Engineer: How does an antibody grip a largely helical surface that mixes glutamates, arginines and tyrosines? That is the site on our target, a Nif11 domain-containing protein from Cyanophyceae.

Target: MNKQKLLDRAREFGGEARANYRADVITKADRDDLVSAAGLSDWGDFPEDLRRELIAAFAEGYRSESKHYI

Starting Fv: VH: QVQLVQSGGGLVKPGGSLRLSCAASGFTSDIYLDSWIRQAPGKGLEWVSDIFSESGDTEYADFVKGRLTISRDNVKNSMYLHMNSLRVEDTAVYYCARFYNGSTVWGQGTLVTVSA VL: EIVMTQSPGTLSLSPGETATLSCRASQMVRSFYLAWYQQRRGQAPRLLIYGASRRATDTPDRFRGSGSGTDFILTISRLEPEDFAVYYCQYGYGNSKTFGQGTKLEIK

Structure prediction before any mutation:
């Protein structure tokens, strides 16, 4: 899975977290999914810069999800 | 341990009123949704109302038509369902539920019977 | 209002088999808000799946959710005796937080 698809997936996880009353924190389940999607064995196998971008994408997805439409 | 404990059910005549209570304990999250969900005898689940933890915003199912009101007392860590103008069709087990952190906790259920 | 339609109404299977439960929305819905609940006889419901495919806390990995748009599936592999219960899907967004009518999974 290429970098942009991984970022999009992390952003989706952020939106899902907000929709289900979770905190703005990427969890082990989210990380394990991204690791598997990348064909890696561990979260630490991602380059440090990419890990930071994935966390930021998660936070972006979280902030942009409206959990209540008035 | 997180827990919701319900009280306040019973038998009332059509047109009557009741207040259902749901006391929460053991929760540490301030991001959650509190809901009332009912189940008529032998029937499926039906959403009634919810209230959001931070904003206090409320939502109601269309069949409520202003007869049922959800509220929360943050000091007592409790939520309520104020039921007015009750109809026979409102006969059900009423559950409170808290949705938090991708999970739910449910109260034990409280029976409300509306019968002439 | 969004109507959630479940099929079949009743599914009769034996322990060890695989159950497939369907939930169809009357219009496109966002998977983020699609949930599956289990209700054993005489008990309050419990959340199994949220976000269409994400297992809730303590949900065994034999429970798998899938689908998007209007069509959603709950798959239960290697059925255990405790899995014979009623299952509800729900779309939990806005002021139309509809449950499906339920699928009863009963022992053959």
């Amino acid at each position: 899975m290429n970098k942009q698809k991984l970022l999009d997936r992390a952003r989706e996880f952020g939106g899902e977290a907000r929709a289900n009353y979770r905190a703005d924190v990427i969890t082990k389940a989210d990380r394990d999914d991204l690791v598997s999607a990348a064909g890696l064995s561990d979260w630490g196998d991602f380059p440090e810069d990419l890990r930071r971008e994935l966390i930021a994408a998660f936070a972006e997805g979280y902030r942009s999800e409206s959990k209540h439409y008035i | 341990q997180v827990q919701l404990v319900q009280s306040g059910g019973g038998l009332v005549k059509p047109g009557g009123s009741l207040r259902l209570s749901c006391a929460a304990s053991g929760f540490t999250s301030d991001i959650y949704l509190d809901s009332w969900i009912r189940q008529a005898p032998g029937k499926g689940l039906e959403w009634v109302s919810d209230i959001f933890s931070e904003s206090g915003d409320t939502e109601y199912a269309d069949f409520v038509k202003g007869r049922l009101t959800i509220s929360r007392d943050n000091v007592k860590n409790s939520m309520y369902l104020h039921m007015n103008s009750l109809r026979v069709e409102d006969t059900a087990v009423y559950y409170c539920a808290r949705f938090y952190n991708g999970s739910t906790v449910w109260g034990q259920g409280t029976l409300v019977t509306v019968s002439a | 209002e969004i109507v959630m339609t479940q099929s079949p109404g009743t599914l009769s299977l034996s322990p060890g088999e695989t159950a497939t439960l369907s939930c169809r929305a009357s219009q496109m819905v966002r998977s983020f808000y699609l949930a599956w609940y289990q209700q054993r006889r005489g008990q309050a419901p419990r959340l199994l799946i949220y976000g269409a495919s994400r297992r809730a806390t303590d949900t065994p990995d034999r429970f798998r959710g899938s689908g998007s748009g209007t069509d959603f599936i709950l798959t239960i592999s290697r059925l255990e005796p405790e899995d014979f219960a009623v299952y509800y899907c729900q779309y939990g967004y806005g002021n139309s937080k509809t449950f499906g009518q339920g699928t009863k999974l009963e022992i053959k």

Analyst: It has to complement the charges, cover the rings and satisfy the polar groups it buries. All structures and outcomes here are expectations from a prediction model, and real binding may differ. Numbering is sequential along each chain, and residues without a heavy-chain or light-chain label are the target's.

Engineer: Heavy-chain I31 rests on Y21, light-chain G51 grazes E16 and N20, and light-chain Y93 rests on Y69. Does a design with heavy-chain I31->V and light-chain G51->D and Y93->I outperform the start?

Analyst: No, it is predicted to underperform badly, with no reliable pose. Smaller side chains may cover the tyrosines poorly, and aspartate may repel E16.

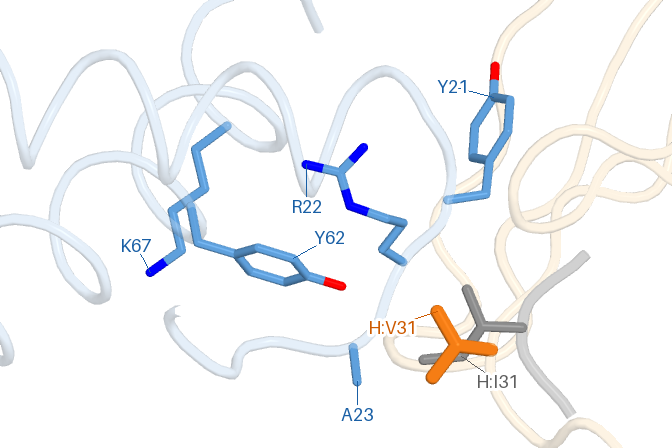
Heavy-chain I31->V near Y21 and A23, with old side chains gray, new ones orange and target residues blue. Only one of the repeated predictions is pictured each time, with dashes for its possible hydrogen bonds; the discussion ignores those that don't recur across predictions.

Engineer: Heavy-chain F52 touches Y21. Light-chain Y33 touches A19 and hydrogen-bonds to E65, while light-chain R54 lies against F13 and salt-bridges E16 and D30. Predict how heavy-chain F52->M with light-chain Y33->Q and R54->V affects complex formation.

Analyst: It is predicted to be disfavoured. The placement is uncertain, but valine cannot keep those salt bridges, which may contribute.

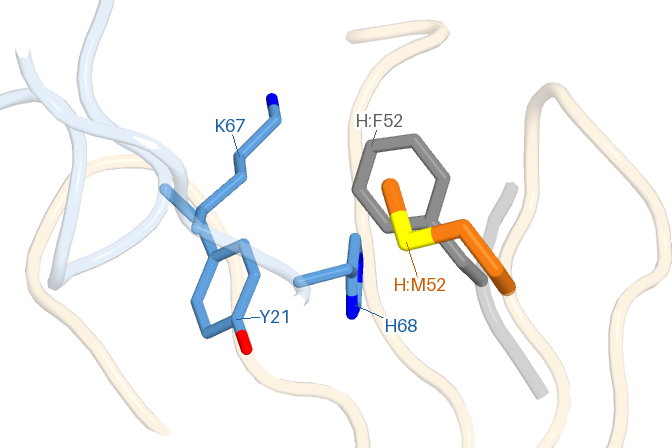
Heavy-chain F52->M near Y21, overlaid on the parent's pose.

Engineer: Heavy-chain L33 and F52 both contact Y21, and heavy-chain Y100 brushes N20 and Y21. Do heavy-chain L33->Y, F52->Y and Y100->R hold the target more firmly?

Analyst: No, less firmly in the prediction, and without a trustworthy pose. The added bulk may crowd Y21.

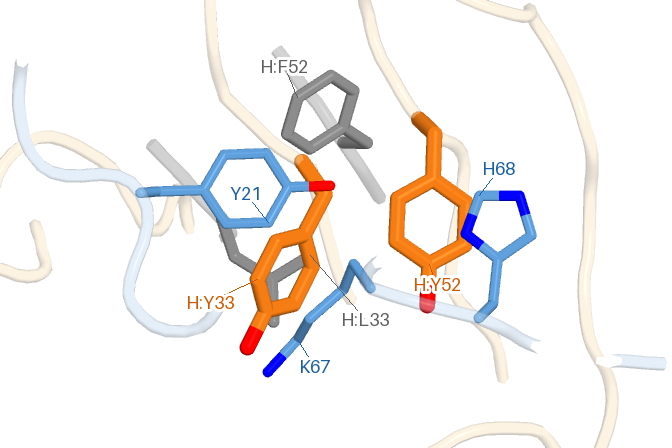
Heavy-chain F52->Y and L33->Y near Y21 and H68.

Engineer: Light-chain Y50, in the framework, lies against N20 and R22. Does light-chain Y50->F with heavy-chain Y100->L outperform the parent sequence?

Analyst: No, it is expected to underperform. No dependable pose emerges, though the hydroxyl may suit those polar neighbours.

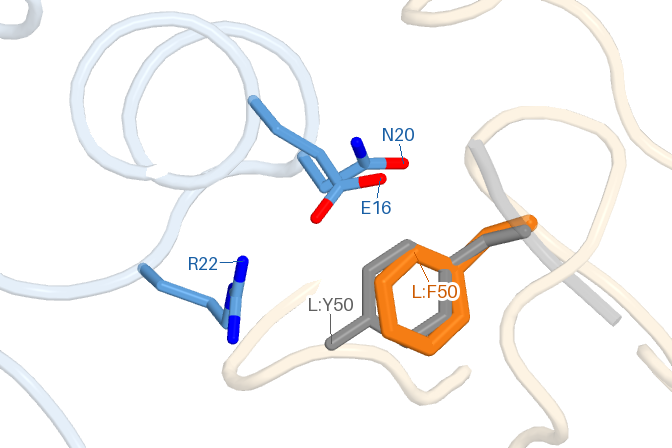
Light-chain Y50->F near E16, N20 and R22.

Engineer: In CDR-H3, heavy-chain F99 contacts Y21 and heavy-chain N101 bonds to it backbone to backbone. Light-chain Y93 sits on Y69. What do heavy-chain F99->R and N101->D with light-chain Y93->H do to complex formation?

Analyst: It is predicted to be strongly favoured, making this the parent sequence. Heavy-chain R99 still covers Y21 and adds a hydrogen bond to N20, heavy-chain D101 keeps the backbone bond, and light-chain H93 bonds to Y69's backbone. Heavy-chain F52 also reaches R18, while heavy-chain G102 loses its backbone bond to N20. The new polar contacts plausibly help, though no single mutation can take the credit.

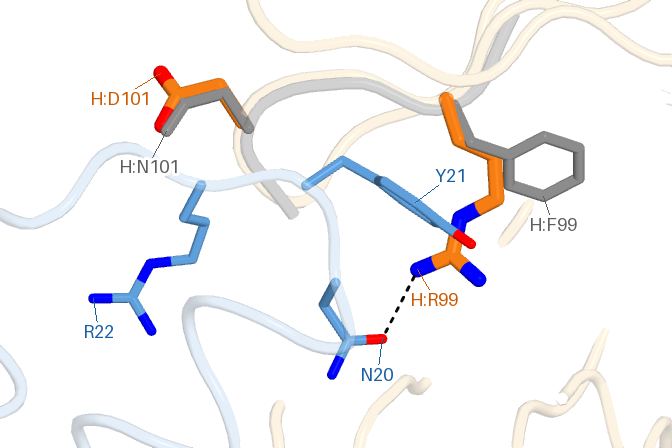
Heavy-chain N101->D and F99->R near N20, Y21 and R22.

Engineer: Light-chain F32 spans E12, G15, E16, A19 and E65, light-chain R54 pairs with E16 and D30, and light-chain G94 skims Y69. I'm curious whether light-chain F32->R, R54->S and G94->M bind more firmly.

Analyst: No, far less firmly, by prediction. Light-chain R32 gains salt bridges to E12 and E65 and light-chain M94 reaches H68, but light-chain S54 holds nothing steadily. Abandoning E16 and D30 is a plausible cost.

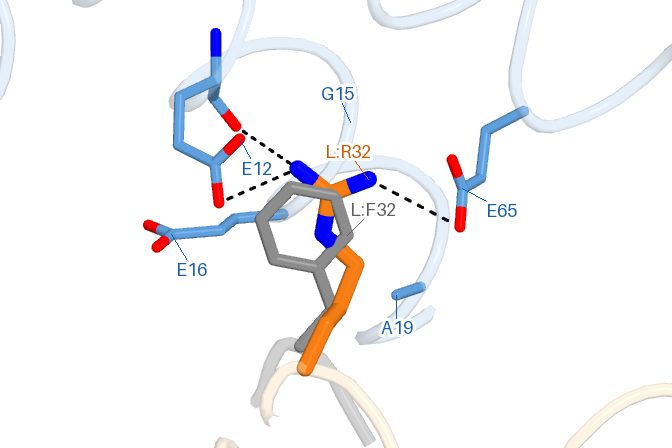
Light-chain F32->R near E12, E16 and E65.

Engineer: Heavy-chain R99 engages N20 and Y21, while light-chain G94 and N95 just reach Y69. Does heavy-chain R99->P with light-chain G94->R and N95->K outperform the parent sequence?

Analyst: No, it is predicted to fall far short, with no settled pose. Proline cannot donate the bond to N20 and may distort CDR-H3.

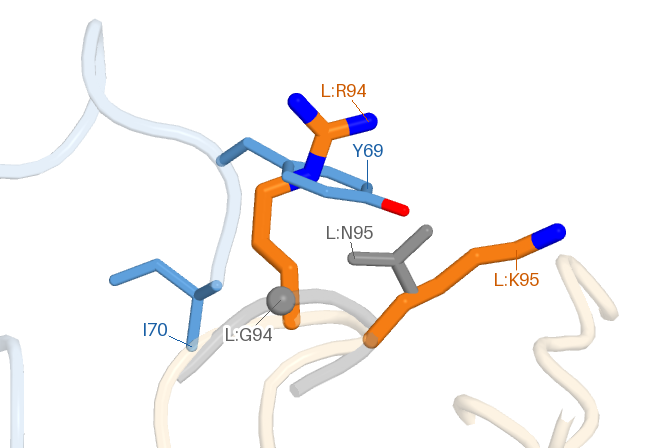
Light-chain G94->R and N95->K near Y69 and I70, overlaid on the parent's pose.

Engineer: Heavy-chain F52 lies on R18 and Y21, and light-chain G51 is at the edge of E16 and N20. Predict complex formation with heavy-chain F52->Y and light-chain G51->N.

Analyst: It is predicted to be strongly disfavoured. Heavy-chain Y52 hydrogen-bonds to R18 and light-chain N51 to E16, while light-chain F32 loses its backbone bond to N20. With other bonds gained too, the contacts don't explain so large a drop.

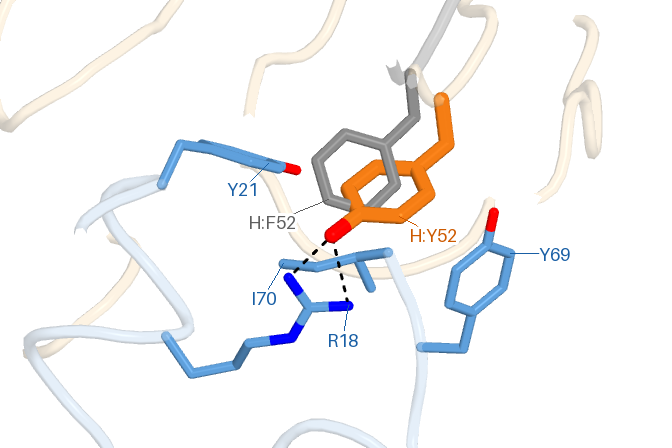
Heavy-chain F52->Y near R18 and Y21.

Engineer: Heavy-chain L33 touches Y21, and heavy-chain G102 lightly meets N20 and R22. Do heavy-chain L33->W and G102->E give a firmer hold?

Analyst: No, a far weaker one is predicted, and the pose is unresolved. Either larger residue could crowd this loop of the target.

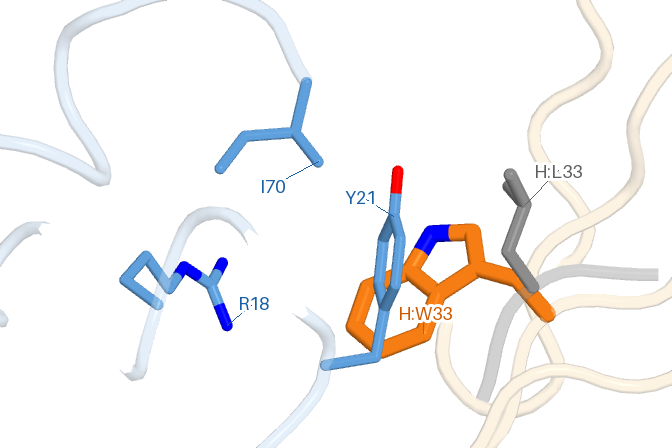
Heavy-chain L33->W near R18 and Y21, overlaid on the parent's pose.

Engineer: Heavy-chain I31 contacts Y21 and A23, heavy-chain F52 contacts R18 and Y21, and heavy-chain S55 and S103 have no steady partner. Does the design with heavy-chain I31->L, F52->N, S55->N and S103->N outperform the parent sequence?

Analyst: Yes, it is predicted to, and it becomes the parent sequence. Heavy-chain L31 stays on Y21, while none of the asparagines makes lasting contact. Heavy-chain G102 regains its backbone bond to N20, and light-chain Y50 reaches E16. The binder may seat better, though the responsible mutation is unclear.

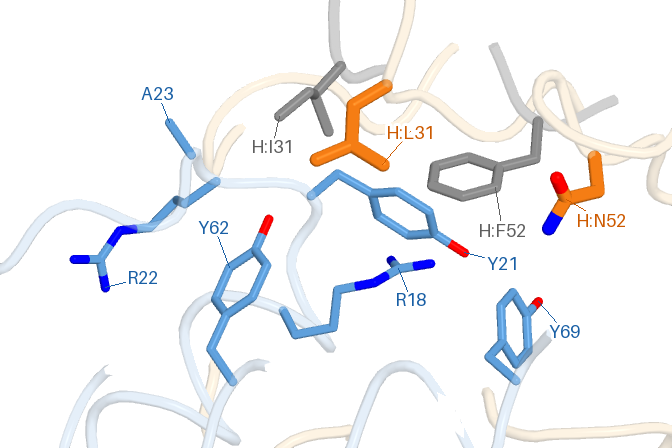
Heavy-chain I31->L and F52->N near R18, Y21 and A23.

Engineer: Heavy-chain Y32 grazes Y21 and heavy-chain L33 rests on it. Light-chain Y50 covers E16, N20 and R22, and light-chain G94 skims Y69. What do heavy-chain Y32->S and L33->I with light-chain Y50->F and G94->Y do to complex formation?

Analyst: It is expected to be heavily disfavoured. Heavy-chain I33 keeps Y21 and light-chain Y94 gains H68 and Y69, but light-chain F50 retains only N20. That again suggests a role for the hydroxyl, without isolating it.

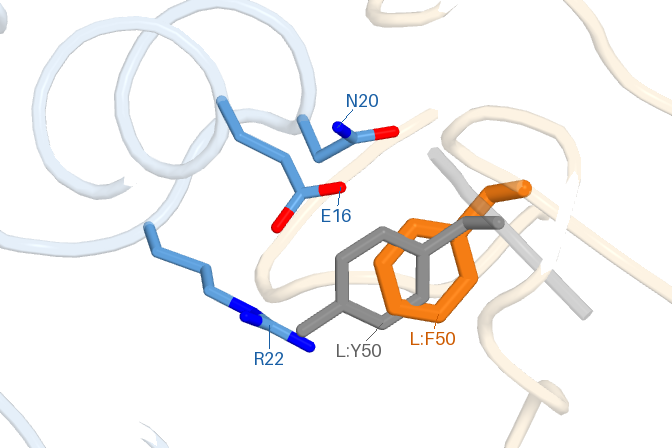
Light-chain Y50->F near E16, N20 and R22.

Engineer: Light-chain R30 salt-bridges E65, and light-chain S31 has no steady contact. Do light-chain R30->S and S31->T leave the target bound more firmly?

Analyst: No, about as firmly in the prediction, so the parent sequence stays. Neither new residue engages the target. The lost bridge seems dispensable, perhaps because water competes for it.

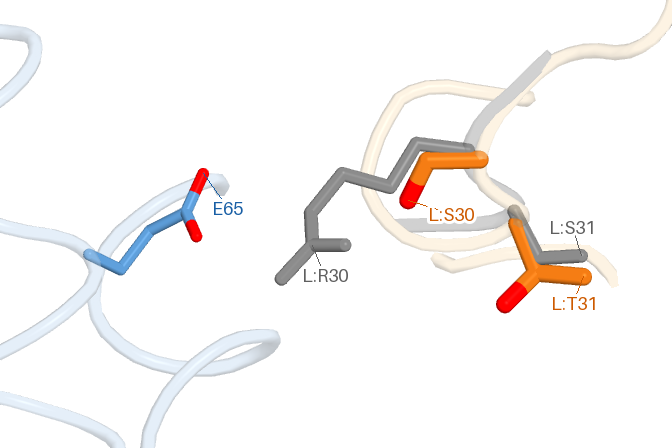
Light-chain R30->S and S31->T near E65.

Engineer: Heavy-chain Y32 brushes Y21, heavy-chain N52 is unengaged, and light-chain R54 bridges E16 and D30. Do heavy-chain Y32->W and N52->L with light-chain R54->N outperform the parent sequence?

Analyst: No, they are predicted to underperform by a wide margin. Heavy-chain L52 gains Y21, but light-chain N54 offers only a hydrogen bond to E16. As with valine and serine there, the missing positive charge is a likely factor.

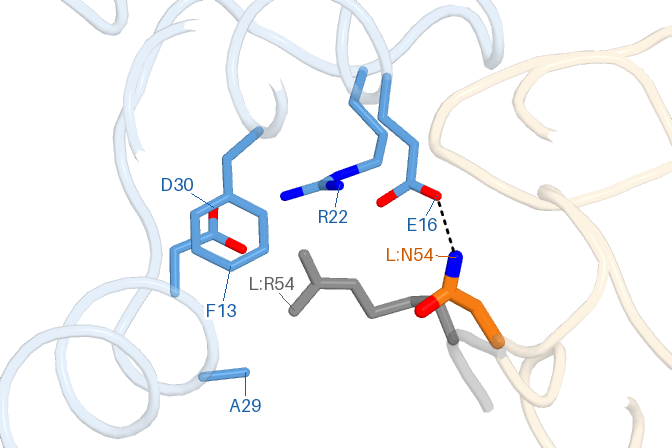
Light-chain R54->N near E16, R22 and D30.

Engineer: Heavy-chain Y32 and L33 border Y21, light-chain Y50 covers E16, N20 and R22, and light-chain G51 grazes E16 and N20. Predict complex formation with heavy-chain Y32->M and L33->V plus light-chain Y50->K and G51->F.

Analyst: It is predicted to be sharply disfavoured, with no credible pose. Lysine may repel R22, and light-chain position 51 may lack room for a side chain.

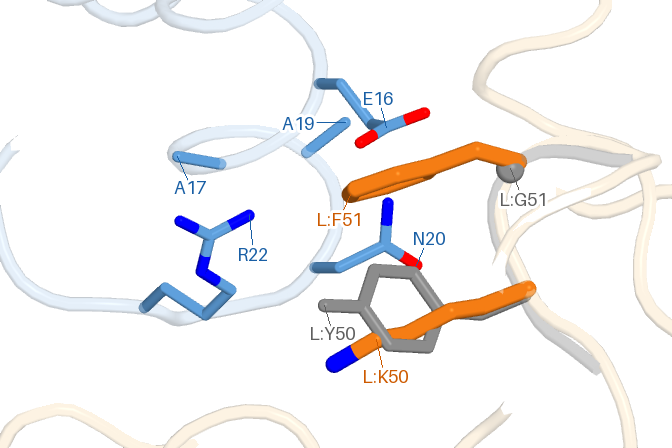
Light-chain Y50->K and G51->F near E16, N20 and R22, overlaid on the parent's pose.

Engineer: Light-chain Y33 rests on A19 and bonds to E65, while heavy-chain Y32 only skims Y21. Would light-chain Y33->T with heavy-chain Y32->V bind more firmly?

Analyst: No, much less firmly, as modelled. Light-chain T33 hardly meets A19 and seems too short to reach E65. Heavy-chain V32 still skims Y21, but the lost ring might have supported its own loop.

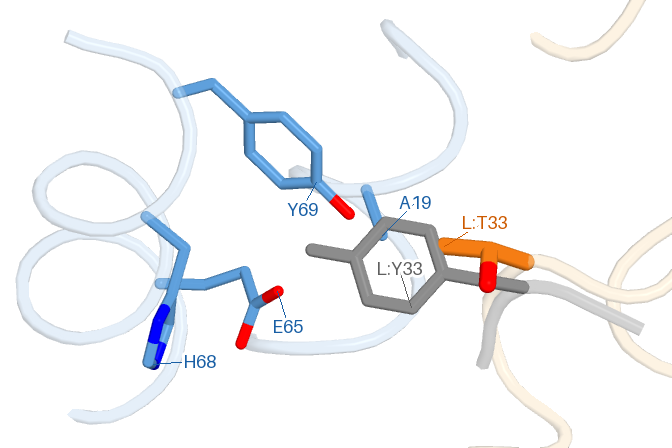
Light-chain Y33->T near A19, E65 and Y69.

Engineer: Heavy-chain L31 touches Y21, heavy-chain D101 bonds to its backbone, and light-chain Y33 holds A19 and E65. Do heavy-chain L31->M and D101->Y with light-chain Y33->V outperform the parent sequence?

Analyst: No, the predicted result is far poorer, and the pose shifts. Heavy-chain M31 loosens from Y21, heavy-chain Y101 lies on R22, and light-chain V33 moves to Y69. Backbone bonds to N20 and Y21 disappear, along with the E65 hydrogen bond, and new contacts around H68 apparently cannot compensate.

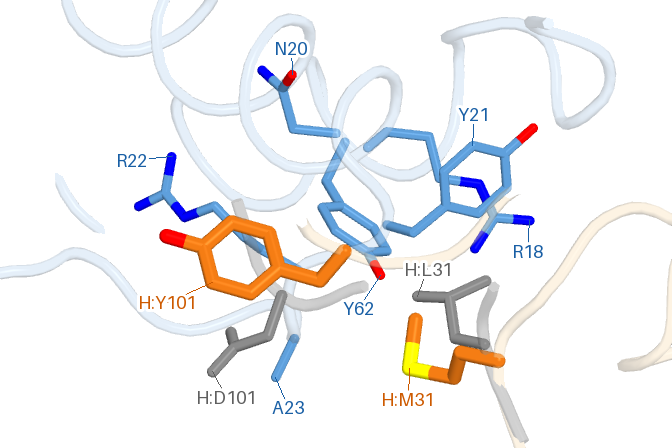
Heavy-chain L31->M and D101->Y near N20, Y21 and R22.

Engineer: Heavy-chain D101 bonds to Y21's backbone, and light-chain F32 lies across E12, G15, E16, A19 and E65. Predict complex formation with heavy-chain D101->E and light-chain F32->R.

Analyst: It is predicted to be favoured, so both carry forward. Heavy-chain E101 keeps the backbone bond. Light-chain R32 still lies along the helix and salt-bridges E12 and E65, while light-chain R30 switches from E65 to E12. Arginine plausibly suits this acidic patch, and its earlier setback may reflect the accompanying mutations, including the loss of light-chain R54.

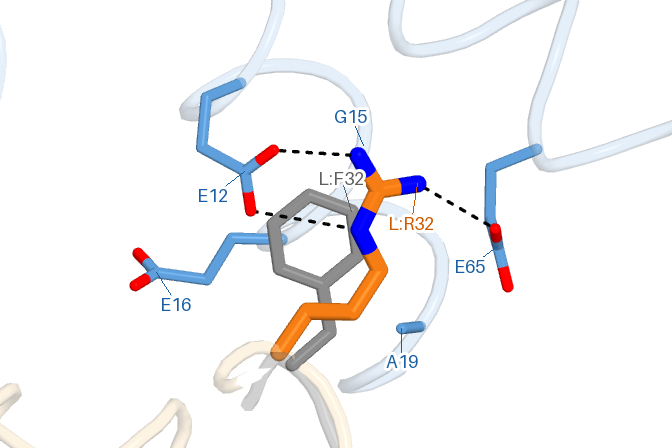
Light-chain F32->R near E12, E16 and E65.

Engineer: Which design comes out best overall?

Analyst: That last one, predicted to bind far better than the start, with a confidently modelled interface.

Final Fv: VH: QVQLVQSGGGLVKPGGSLRLSCAASGFTSDLYLDSWIRQAPGKGLEWVSDINSENGDTEYADFVKGRLTISRDNVKNSMYLHMNSLRVEDTAVYYCARRYEGNTVWGQGTLVTVSA VL: EIVMTQSPGTLSLSPGETATLSCRASQMVRSRYLAWYQQRRGQAPRLLIYGASRRATDTPDRFRGSGSGTDFILTISRLEPEDFAVYYCQYGHGNSKTFGQGTKLEIK

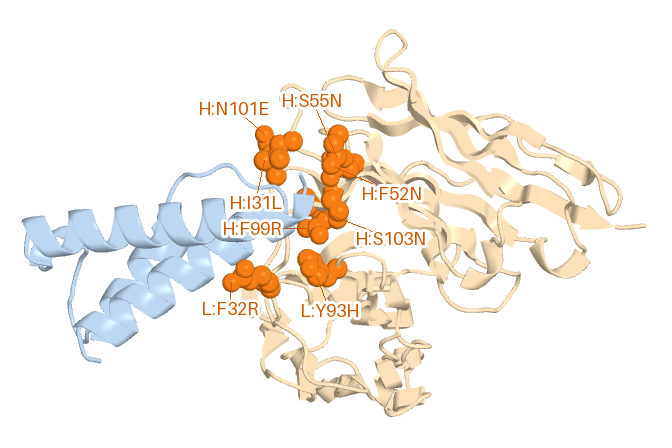
The final complex, with the target pale blue, the binder pale orange and side chains that differ from the start as orange spheres.

Engineer: What does this target want from a binder?

Analyst: The predictions favor arginine at light-chain 32 and 54, facing E12 and E65 and facing E16 and D30 respectively, while the charge at light-chain 30 looks optional. They favor tyrosine at light-chain 33, for A19 and E65, and at light-chain 50, for E16, N20 and R22.

Around Y21, they favor leucines at heavy-chain 31 and 33, with heavy-chain R99 also bonding to N20. An acidic residue at heavy-chain 101 and glycine at heavy-chain 102 supply backbone bonds to Y21 and N20. At the rim, heavy-chain N52 and N55 bond to Y69's backbone, heavy-chain E54 pairs with R18, and light-chain H93 rests on H68.

They argue against neutralizing light-chain R54, replacing those light-chain tyrosines or heavy-chain Y32, enlarging heavy-chain L33, and filling the glycines at light-chain 51 and 94 or heavy-chain 102. Since the mutations come in groups, each preference is an inference.